The target is ribose 5-phosphate isomerase B from Actinomycetota.

Target sequence: MRIAIAADHNGVALKAGLITWLRAQGHQVEDRGTDSDALVVDYPLLCADICRRVVDGQADRAIMVGGSGMGETVACNKVRGIRAGLCTDLFHARISRANNDANVLVLGAKVLAAEQAREITELWLDTRFTGGPHQRRLDQIAALERGEPLG

Starting minibinder sequence: MKVEIPKRLTEKEILKIGKDYLKSKGYDLEKYKIDFNPPGRIYFFDENDFVLIKAKAFEDKTIIIYYN

Folding the sequences together gives this model.
């Protein structure tokens, strides 16, 4: 799978470990930065970059690693066509894919140990969208995004 | 709980191990879900999509994780 990945200064080490593991699993991983935890970076710029790669069809999925992940989730979900899921456990990983067809995974380096992040990412990538009644709710979310009435 | 088995188990062997475990814990076998993810990953979920078991078969070992 083609995966774009980024991290702010809080997520550099976690991102590096995920990249190594994802590539070992056979994924094509593009590292969009940042590479140094010594410089504070503005996470909305990183979020916009990886989200555009998904929207433009250059990546199948994106992963954003922040401190808590809260701001990154907000920023990613402002990009039209993005459904970002902040996942802190395996239940969130399952549901964000199965029910919400999330195309961006957000992880908090201050919340997750490396093994936890890897397990979440593995299940998230492995989980297929269920469809059915969930599709109707996604259509409603898309209408909100376009500023259209829900009906 | 993480269990390492020093051989590559088949899908059928993993299914038996997982089903026997869930039965021993009193789960309703008609209500759990099983997902197959090649190569060699199998997940067992309860009816509410909480993961119960994850199995990974490698070339020379199989790791099974039981979630409470």
């Amino acid at each position: 799978m083609r995966i774009a990945i980024a991290a702010d200064h809080n997520g550099v080490a976690l991102k590096a470990g995920l990249i190594t593991w994802l590539r070992a699993q056979g994924h094509q991983v593009e590292d969009r930065g940042t590479d140094s935890d010594a410089l504070v970076v503005d996470y909305p710029l990183l979020c916009a970059d990886i989200c555009r790669r998904v929207v433009d069809g250059q990546a199948d999925r994106a992963i954003m690693v922040g401190g808590s992940g809260m701001g990154e989730t907000v920023a990613c979900n402002k990009v039209r066509g993005i459904r970002a899921g902040l996942c802190t456990d395996l239940f969130h990983a399952r549901i964000s894919r199965a029910n919400n067809d999330a195309n961006v995974l957000v992880l908090g380096a201050k919340v997750l140990a490396a093994e936890q992040a890897r397990e979440i990412t593995e299940l998230w990538l492995d989980t297929r969208f269920t469809g059915g009644p969930h599709q109707r709710r996604l259509d409603q979310i898309a209408a909100l995004e376009r500023g259209e009435p829900l009906g | 709980m993480k269990v390492e088995i020093p051989k590559r188990l088949t899908e059928k062997e993993i299914l038996k191990i997982g089903k026997d475990y869930l039965k021993s814990k009193g789960y309703d076998l008609e209500k759990y879900k099983i997902d197959f993810n090649p190569p060699g990953r199998i997940y067992f979920f309860d009816e509410n999509d909480f993961v119960l078991i994850k199995a990974k078969a490698f070339e020379d070992k199989t790791i099974i994780i039981y979630y409470n």

All structures and binding effects described here are computed predictions, and none has been measured.

Q: How would you rate Asn37Pro + Ile65Thr as a change to the starting binder?

A: Beneficial, most likely. In a binder loop, Pro37 rests against target Asp126, as the asparagine does. On the fifth strand, Thr65 gives up the isoleucine's faint contact with target Glu119. Binder Lys2 also gains a salt bridge to target Glu115, while binder Arg41 loses one to target Glu122. These contacts offer no clear explanation, and neither change can be credited alone. Both carry forward into the reference, the best design so far, on which each step is built and judged.

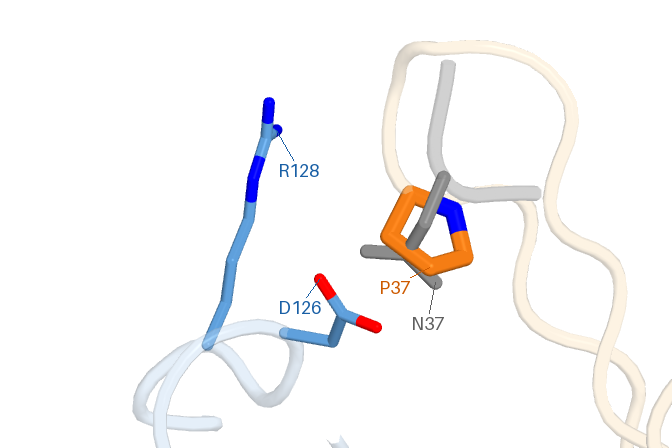
Asn37Pro beside target Asp126 and Arg128, with the old side chain in gray, the new one in orange and the target's residues in blue. These views use one predicted model apiece and draw its polar contacts as dashes; the discussion ignores those that don't recur across predictions.

Q: By your best estimate, does Phe45Gln + Asn48Leu + Phe50Val strengthen, weaken or preserve binding?

A: It weakens binding greatly, by this estimate. In the reference, binder Phe45 lies against target Arg94 and Leu123, while binder Phe50 meets target Phe91, which binder Asn48 only brushes. The variant cannot be placed reliably on the target, so its contacts are unknown. Removing two aromatic rings plausibly strips away much of the nonpolar interface, though the three changes are not separated.

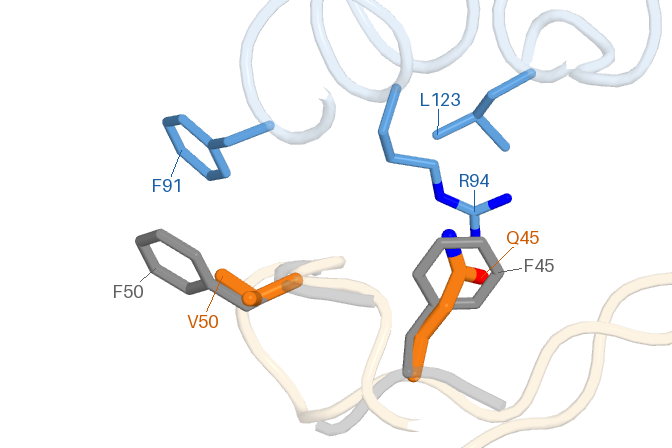
Phe45Gln and Phe50Val laid onto the reference's pose, with target Phe91, Arg94 and Leu123.

Q: If Asp35Pro + Phe45Leu were adopted, would it be worth keeping?

A: No, predicted binding declines. On the binder's second strand, Asp35 forms a salt bridge with target Arg94, which Pro35 hardly reaches. Proline also lacks the backbone NH that strands use for pairing. Binder Leu45 still meets target Arg94 but loses Leu123. Nearby, binder Pro38 replaces Pro37 against target Asp126, and binder Phe36 settles against target Arg128. Either change could account for the decline.

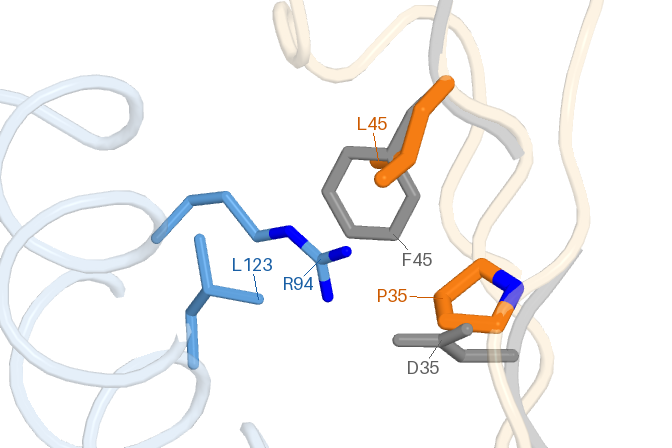
Phe45Leu and Asp35Pro with target Arg94 and Leu123.

Q: How does Pro37Ala rate as a change to the binder?

A: Most likely beneficial. Both proline and alanine sit against target Asp126, so the contacts do not explain the gain. One possibility is that alanine, whose backbone is less constrained, lets this loop settle more comfortably in its present surroundings. Ala37 enters the reference.

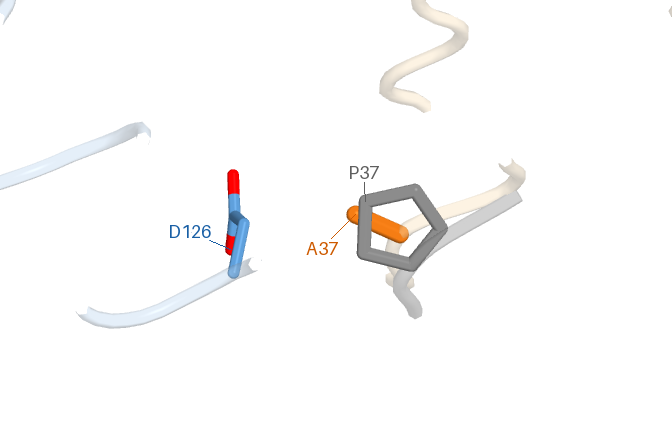
Pro37Ala next to target Asp126.

Q: Would you expect Tyr43Leu + Phe50Asn + Lys56Phe to strengthen, weaken or preserve binding?

A: The prediction is a severe weakening. Binder Tyr43, on the third strand, lies across target Leu123 and Asp126 and hydrogen bonds to the latter. Binder Phe50 covers target Phe91, and binder Lys56 pairs with target Glu122. The changes remove two rings, a hydroxyl and a positive charge, and no dependable bound arrangement emerges for the variant. Any of these losses may contribute.

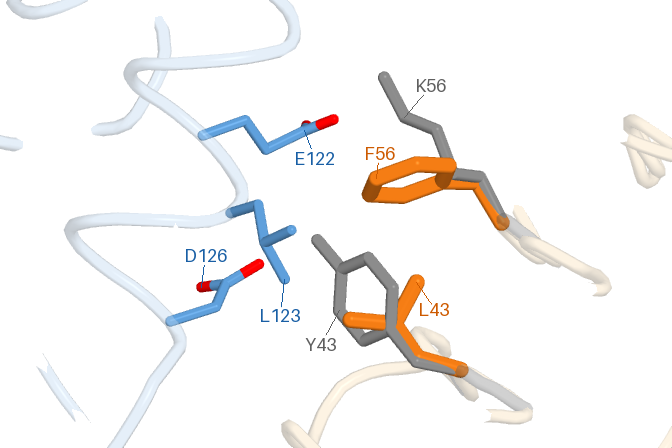
Tyr43Leu and Lys56Phe laid onto the reference's pose, with target Glu122, Leu123 and Asp126.

Q: Would Arg41Asn be worth keeping for the sake of binding?

A: Not especially; predicted binding barely changes. Binder Arg41 reaches from a loop to target Glu122 and Asp126, forming a salt bridge with Asp126. The shorter, neutral asparagine hydrogen bonds to both, and binder Lys56 gains a hydrogen bond to target Gln25. A hydrogen bond donor seems able to stand in for the charge here. The reference keeps Arg41.

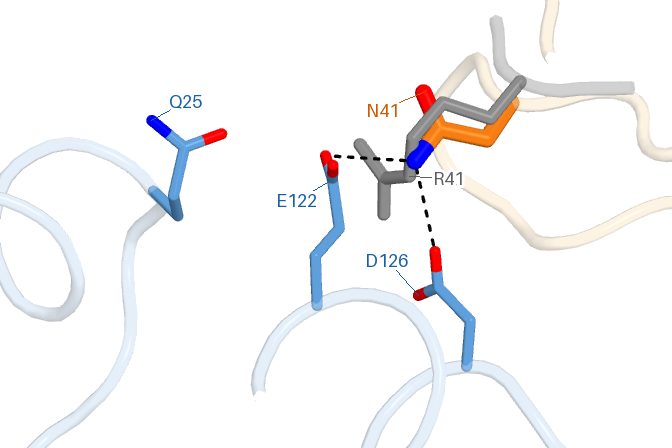
Arg41Asn with target Gln25, Glu122 and Asp126.

Q: What rating would you give Arg41Asn + Lys54Asn?

A: Very harmful, most likely. Binder Asn41 makes the same hydrogen bonds as before. On the fourth strand, however, Lys54 bridges target Glu119 and Glu122, whereas Asn54 holds no lasting contact. Binder Lys2 now pairs with Glu119 but comes close to the like charge of target Arg118. Since Arg41Asn alone is about neutral, the result points to Lys54Asn, although removing two positive charges from this acidic patch may compound the cost.

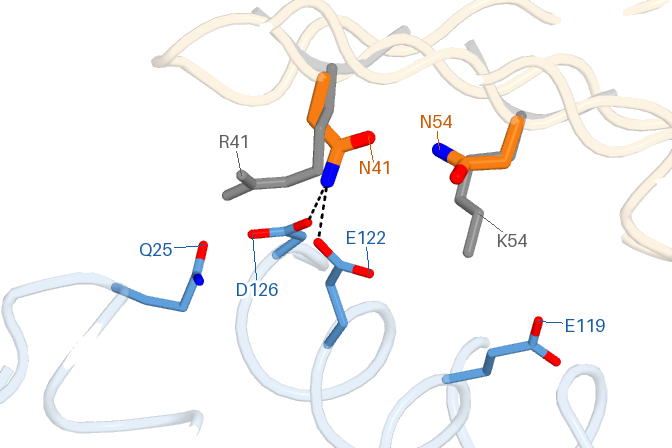
Arg41Asn and Lys54Asn with target Gln25, Glu119, Glu122 and Asp126.

Q: What is your estimate for Pro39Ser: stronger, weaker or unchanged binding?

A: Stronger, by this estimate. Binder Pro39 has no stable contact with the target, while serine in the same loop position hydrogen bonds to target Asp126. Binder Arg41 gains a hydrogen bond to target Gln25, although binder Lys2 and Lys56 lose their salt bridges to target Glu115 and Glu122. A small donor beside the carboxylate probably explains the gain. Ser39 joins the reference.

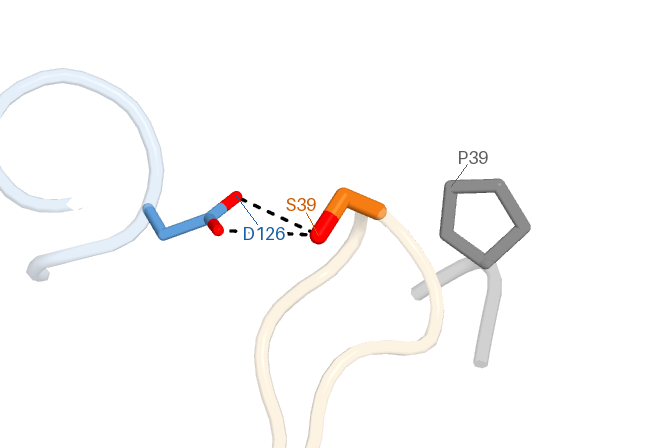
Pro39Ser beside target Asp126.

Q: Suppose Phe36Leu + Tyr67Ala were adopted. Should it stay?

A: No, computed binding falls sharply. Binder Tyr67, near the end of the chain, lies against target Leu90 and hydrogen bonds to target Glu119; alanine does neither. In its loop, binder Leu36 loses the backbone hydrogen bond that Phe36 makes with target Arg128. Binder Lys54 also loses its bridge to Glu119, and binder Lys33 approaches the like charge of target Arg94. The missing tyrosine is a plausible cause, but this step does not isolate it.

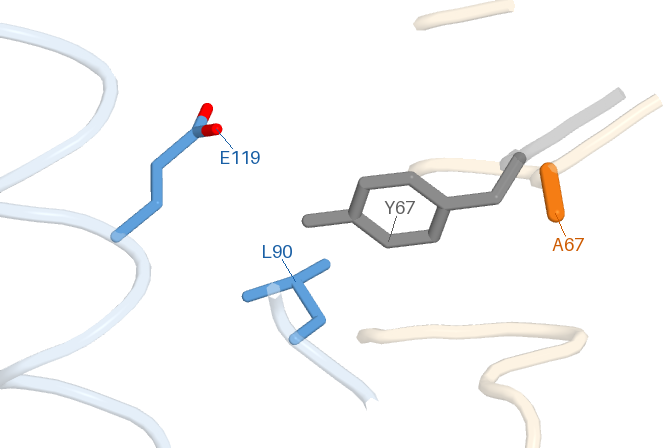
Tyr67Ala with target Leu90 and Glu119.

Q: How would you judge the effect of Phe36Trp + Phe45Ile on binding?

A: Harmful, most likely. Binder Trp36 keeps the backbone hydrogen bond to target Arg128, but Ile45 meets only target Arg94 and loses Leu123. Binder Val51 shifts from target Leu90 to Leu123, binder Asp49 stops nestling against Arg94, and binder Lys33 draws near that arginine. Leucine and isoleucine at position 45 both miss Leu123, suggesting that the ring's reach matters, though neither is tried alone.

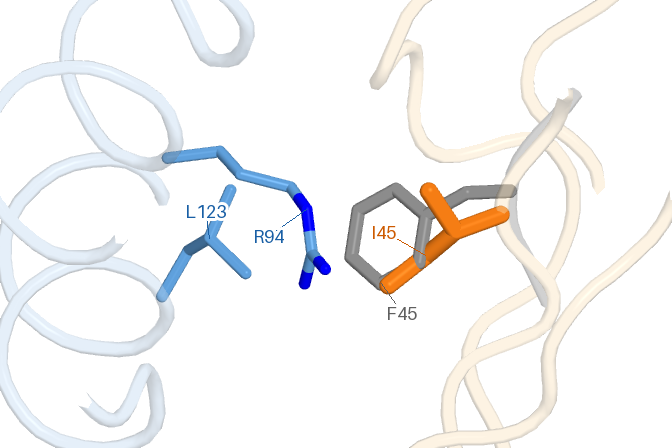
Phe45Ile with target Arg94 and Leu123.

Q: Does Asp49Gln strengthen, weaken or preserve binding, as best you can tell?

A: It preserves binding, by this estimate. Binder Asp49, in a loop, lies against target Arg94 and Ile95 and forms a salt bridge with the arginine. Glutamine covers the same residues and replaces the bridge with hydrogen bonds to target Arg94 and Asn99. The trade appears even, and the reference retains Asp49.

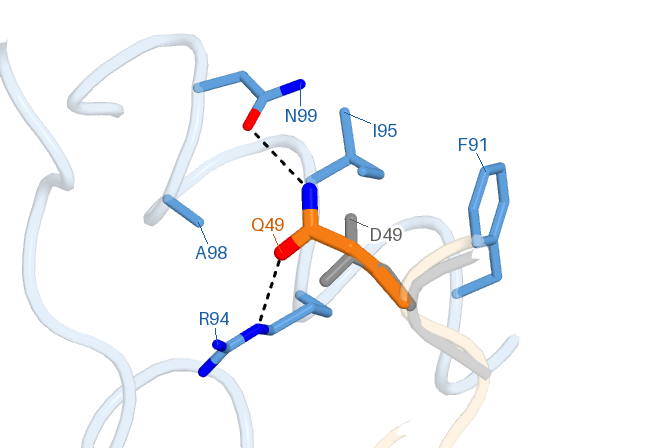
Asp49Gln among target Phe91, Arg94, Ile95, Ala98 and Asn99.

Q: Would Arg41Leu + Phe45Arg + Tyr67Arg earn a place in the binder?

A: No, predicted binding drops steeply. In the reference, binder Arg41 bonds with target Gln25, Glu122 and Asp126, which a leucine side chain cannot do. Binder Phe45 and Tyr67 cover target Leu123 and Leu90, and arginines would bring charge to these nonpolar spots, one of them beside target Arg94. This is inference from the old contacts, since the variant's position on the target is too uncertain to read.

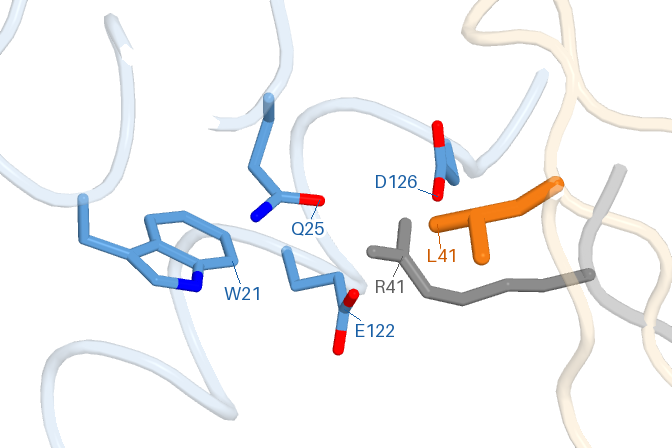
Arg41Leu with target Trp21, Gln25, Glu122 and Asp126.

Q: How would you rate Arg41Asn + Asp49Ile?

A: Neutral, most likely. Binder Asn41 hydrogen bonds to target Glu122 and Asp126 in place of the arginine's salt bridges. Binder Ile49 gives up target Arg94 and lies against Phe91 and Ile95. Binder Lys2 and Asp35 gain bridges to target Glu115 and Arg128, and a backbone hydrogen bond forms from binder Asn48 to Arg94 as the one from binder Phe36 disappears. Position 49 seems to accept either polar or nonpolar contact. The reference stands.

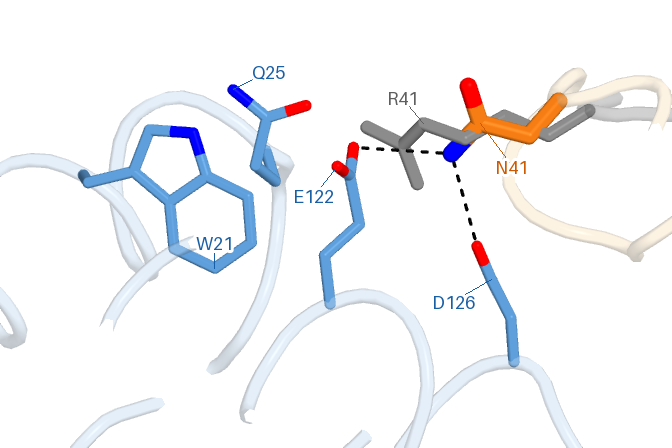
Arg41Asn near target Trp21, Gln25, Glu122 and Asp126.

Q: Would you estimate that Asp35Glu strengthens, weakens or preserves binding?

A: Binding is predicted to hold about steady. Either acid at binder position 35 forms a salt bridge with target Arg94, whose flexible side chain can presumably accommodate the extra carbon. Binder Lys33 comes close to the same arginine without an evident net cost. Asp35 stays in the reference.

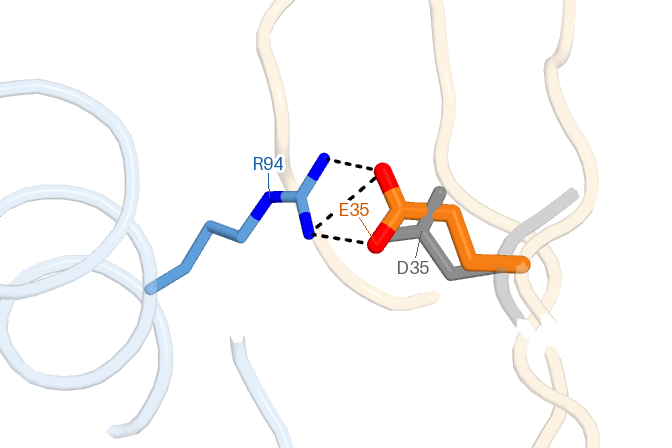
Asp35Glu beside target Arg94.

Q: If Ala37Pro + Val51Leu were adopted, would it be worth keeping?

A: Yes, predicted binding improves. Binder Pro37 touches target Asp126 as alanine does, and binder Phe36 loses its backbone bond to target Arg128. In another loop, Val51 sits against target Leu90, whereas Leu51 only grazes Leu90 and Leu123. The contacts do not account for the gain. Alanine's earlier advantage over proline hints at a benefit from Leu51, but Ser39 has since arrived and may alter what position 37 prefers. Both changes carry forward.

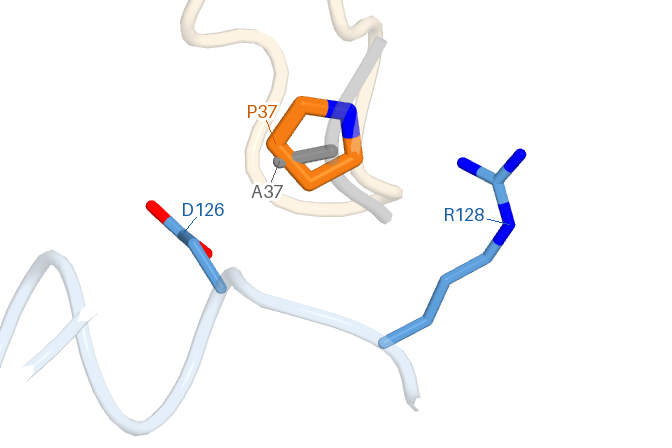
Ala37Pro with target Asp126 and Arg128.

Q: How does Asp35Tyr + Ser39His rate for binding?

A: Most likely very harmful. Binder Tyr35 gives up the salt bridge to target Arg94, instead touching target Thr127 and hydrogen bonding to the backbone of Asp126 and Arg128. Binder His39 loses the serine's bond to Asp126, and binder Arg41 loses target Gln25. Bridges from binder Lys2 and Lys56 to target Glu115 and Glu122 return, apparently without compensating. The two bulkier side chains may fit poorly, but their effects cannot be separated.

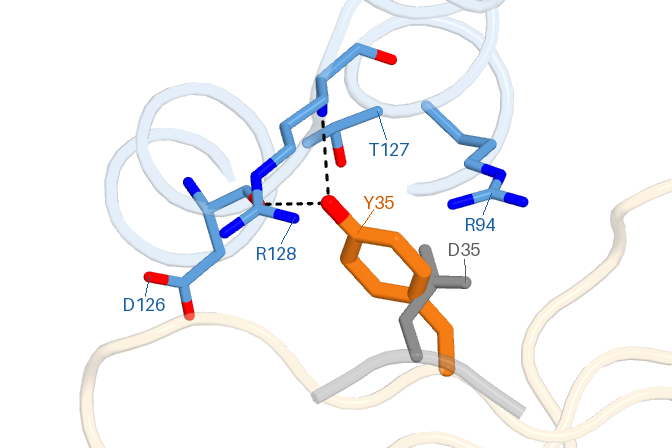
Asp35Tyr with target Arg94, Asp126, Thr127 and Arg128.

Q: On the current reference, does Arg41Asn strengthen, weaken or preserve binding?

A: It preserves binding, by this estimate. Binder Arg41 now hydrogen bonds to target Gln25 and forms salt bridges with target Glu122 and Asp126. Asparagine holds both acids through hydrogen bonds, and binder Lys2 gains a bridge to target Glu115. With binder Lys54 present, the charge at position 41 again seems dispensable. The reference is unchanged.

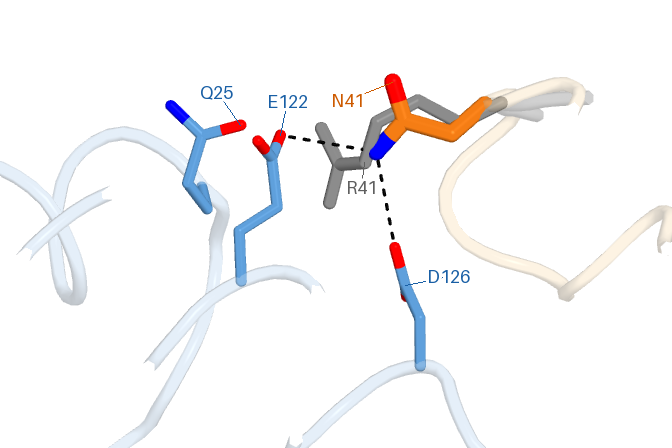
Arg41Asn alongside target Gln25, Glu122 and Asp126.

Q: Is Tyr32Ile + Arg41Asn + Asp49Gln worth adopting?

A: Yes, computed binding improves. Binder Asn41 hydrogen bonds to target Glu122 and Asp126, and binder Gln49 to target Arg94 and Asn99, in each case replacing salt bridges. Neither tyrosine nor isoleucine at binder loop position 32 keeps in touch with the target. The other two changes are each about neutral in earlier steps, so the gain may come from their combination or from an indirect effect of Ile32; the contacts do not settle it. All three enter the reference.

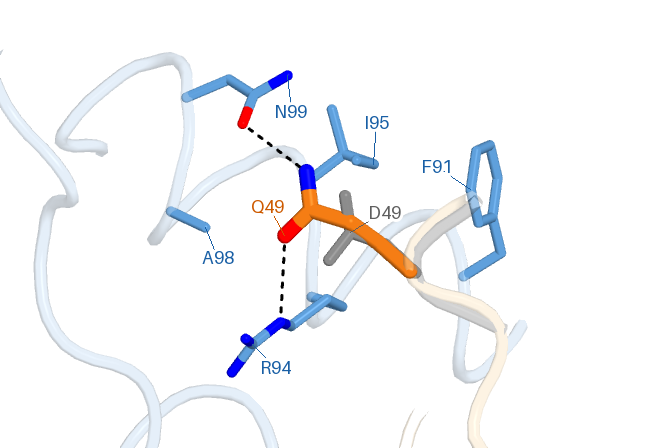
Asp49Gln with target Phe91, Arg94, Ile95, Ala98 and Asn99.

Q: What rating does Asp35Ser deserve?

A: Neutral, most likely. Binder Ser35 loses the salt bridge to target Arg94 and finds no steady partner in its place. The bridge therefore seems to add little in this design, which suggests that the earlier declines with proline and tyrosine here owe more to their shapes or their accompanying changes. The reference keeps Asp35.

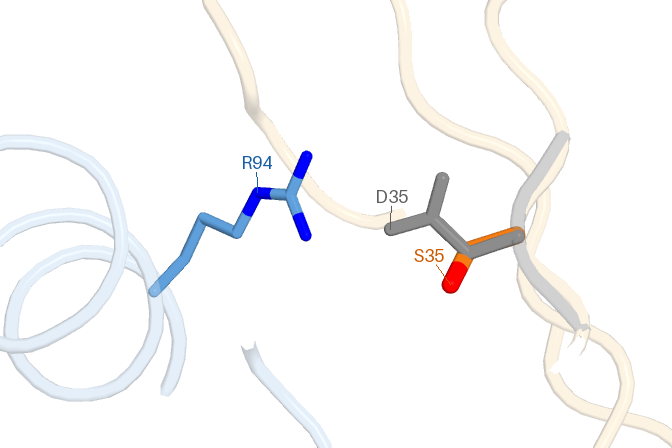
Asp35Ser beside target Arg94.

The best design overall differs from the start by Tyr32Ile + Asn37Pro + Pro39Ser + Arg41Asn + Asp49Gln + Val51Leu + Ile65Thr. It is predicted to bind far better than the starting binder, and its interface is modelled with confidence.

Final sequence: MKVEIPKRLTEKEILKIGKDYLKSKGYDLEKIKIDFPPSGNIYFFDENQFLLIKAKAFEDKTIITYYN

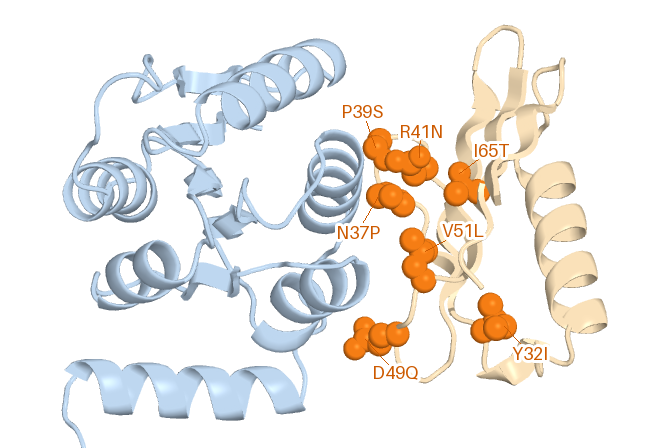
The whole final complex, with the target in pale blue, the binder in pale orange and the side chains that differ from the start as orange spheres.

Against this target, the predictions favor aromatic side chains over the nonpolar parts of the helices: binder Tyr43 and Phe45 on target Leu123, binder Phe50 on target Phe91, and binder Tyr67 on target Leu90. The tyrosines also hydrogen bond to target Asp126 and Glu119. Every variant that replaces one of these rings fares worse, though always alongside other changes.

At the target's acidic patch, they favor a positive charge at binder position 54, facing Glu119 and Glu122, a small donor such as serine at 39, facing Asp126, and either asparagine or arginine at 41. Around target Arg94 there is more freedom: binder position 49 accepts aspartate, glutamine or isoleucine, and 35 accepts aspartate, glutamate or serine. The predictions argue against trading the four rings for smaller or charged side chains, against removing the charges at 41 and 54 together and, less certainly, against proline or tyrosine at 35 and histidine at 39.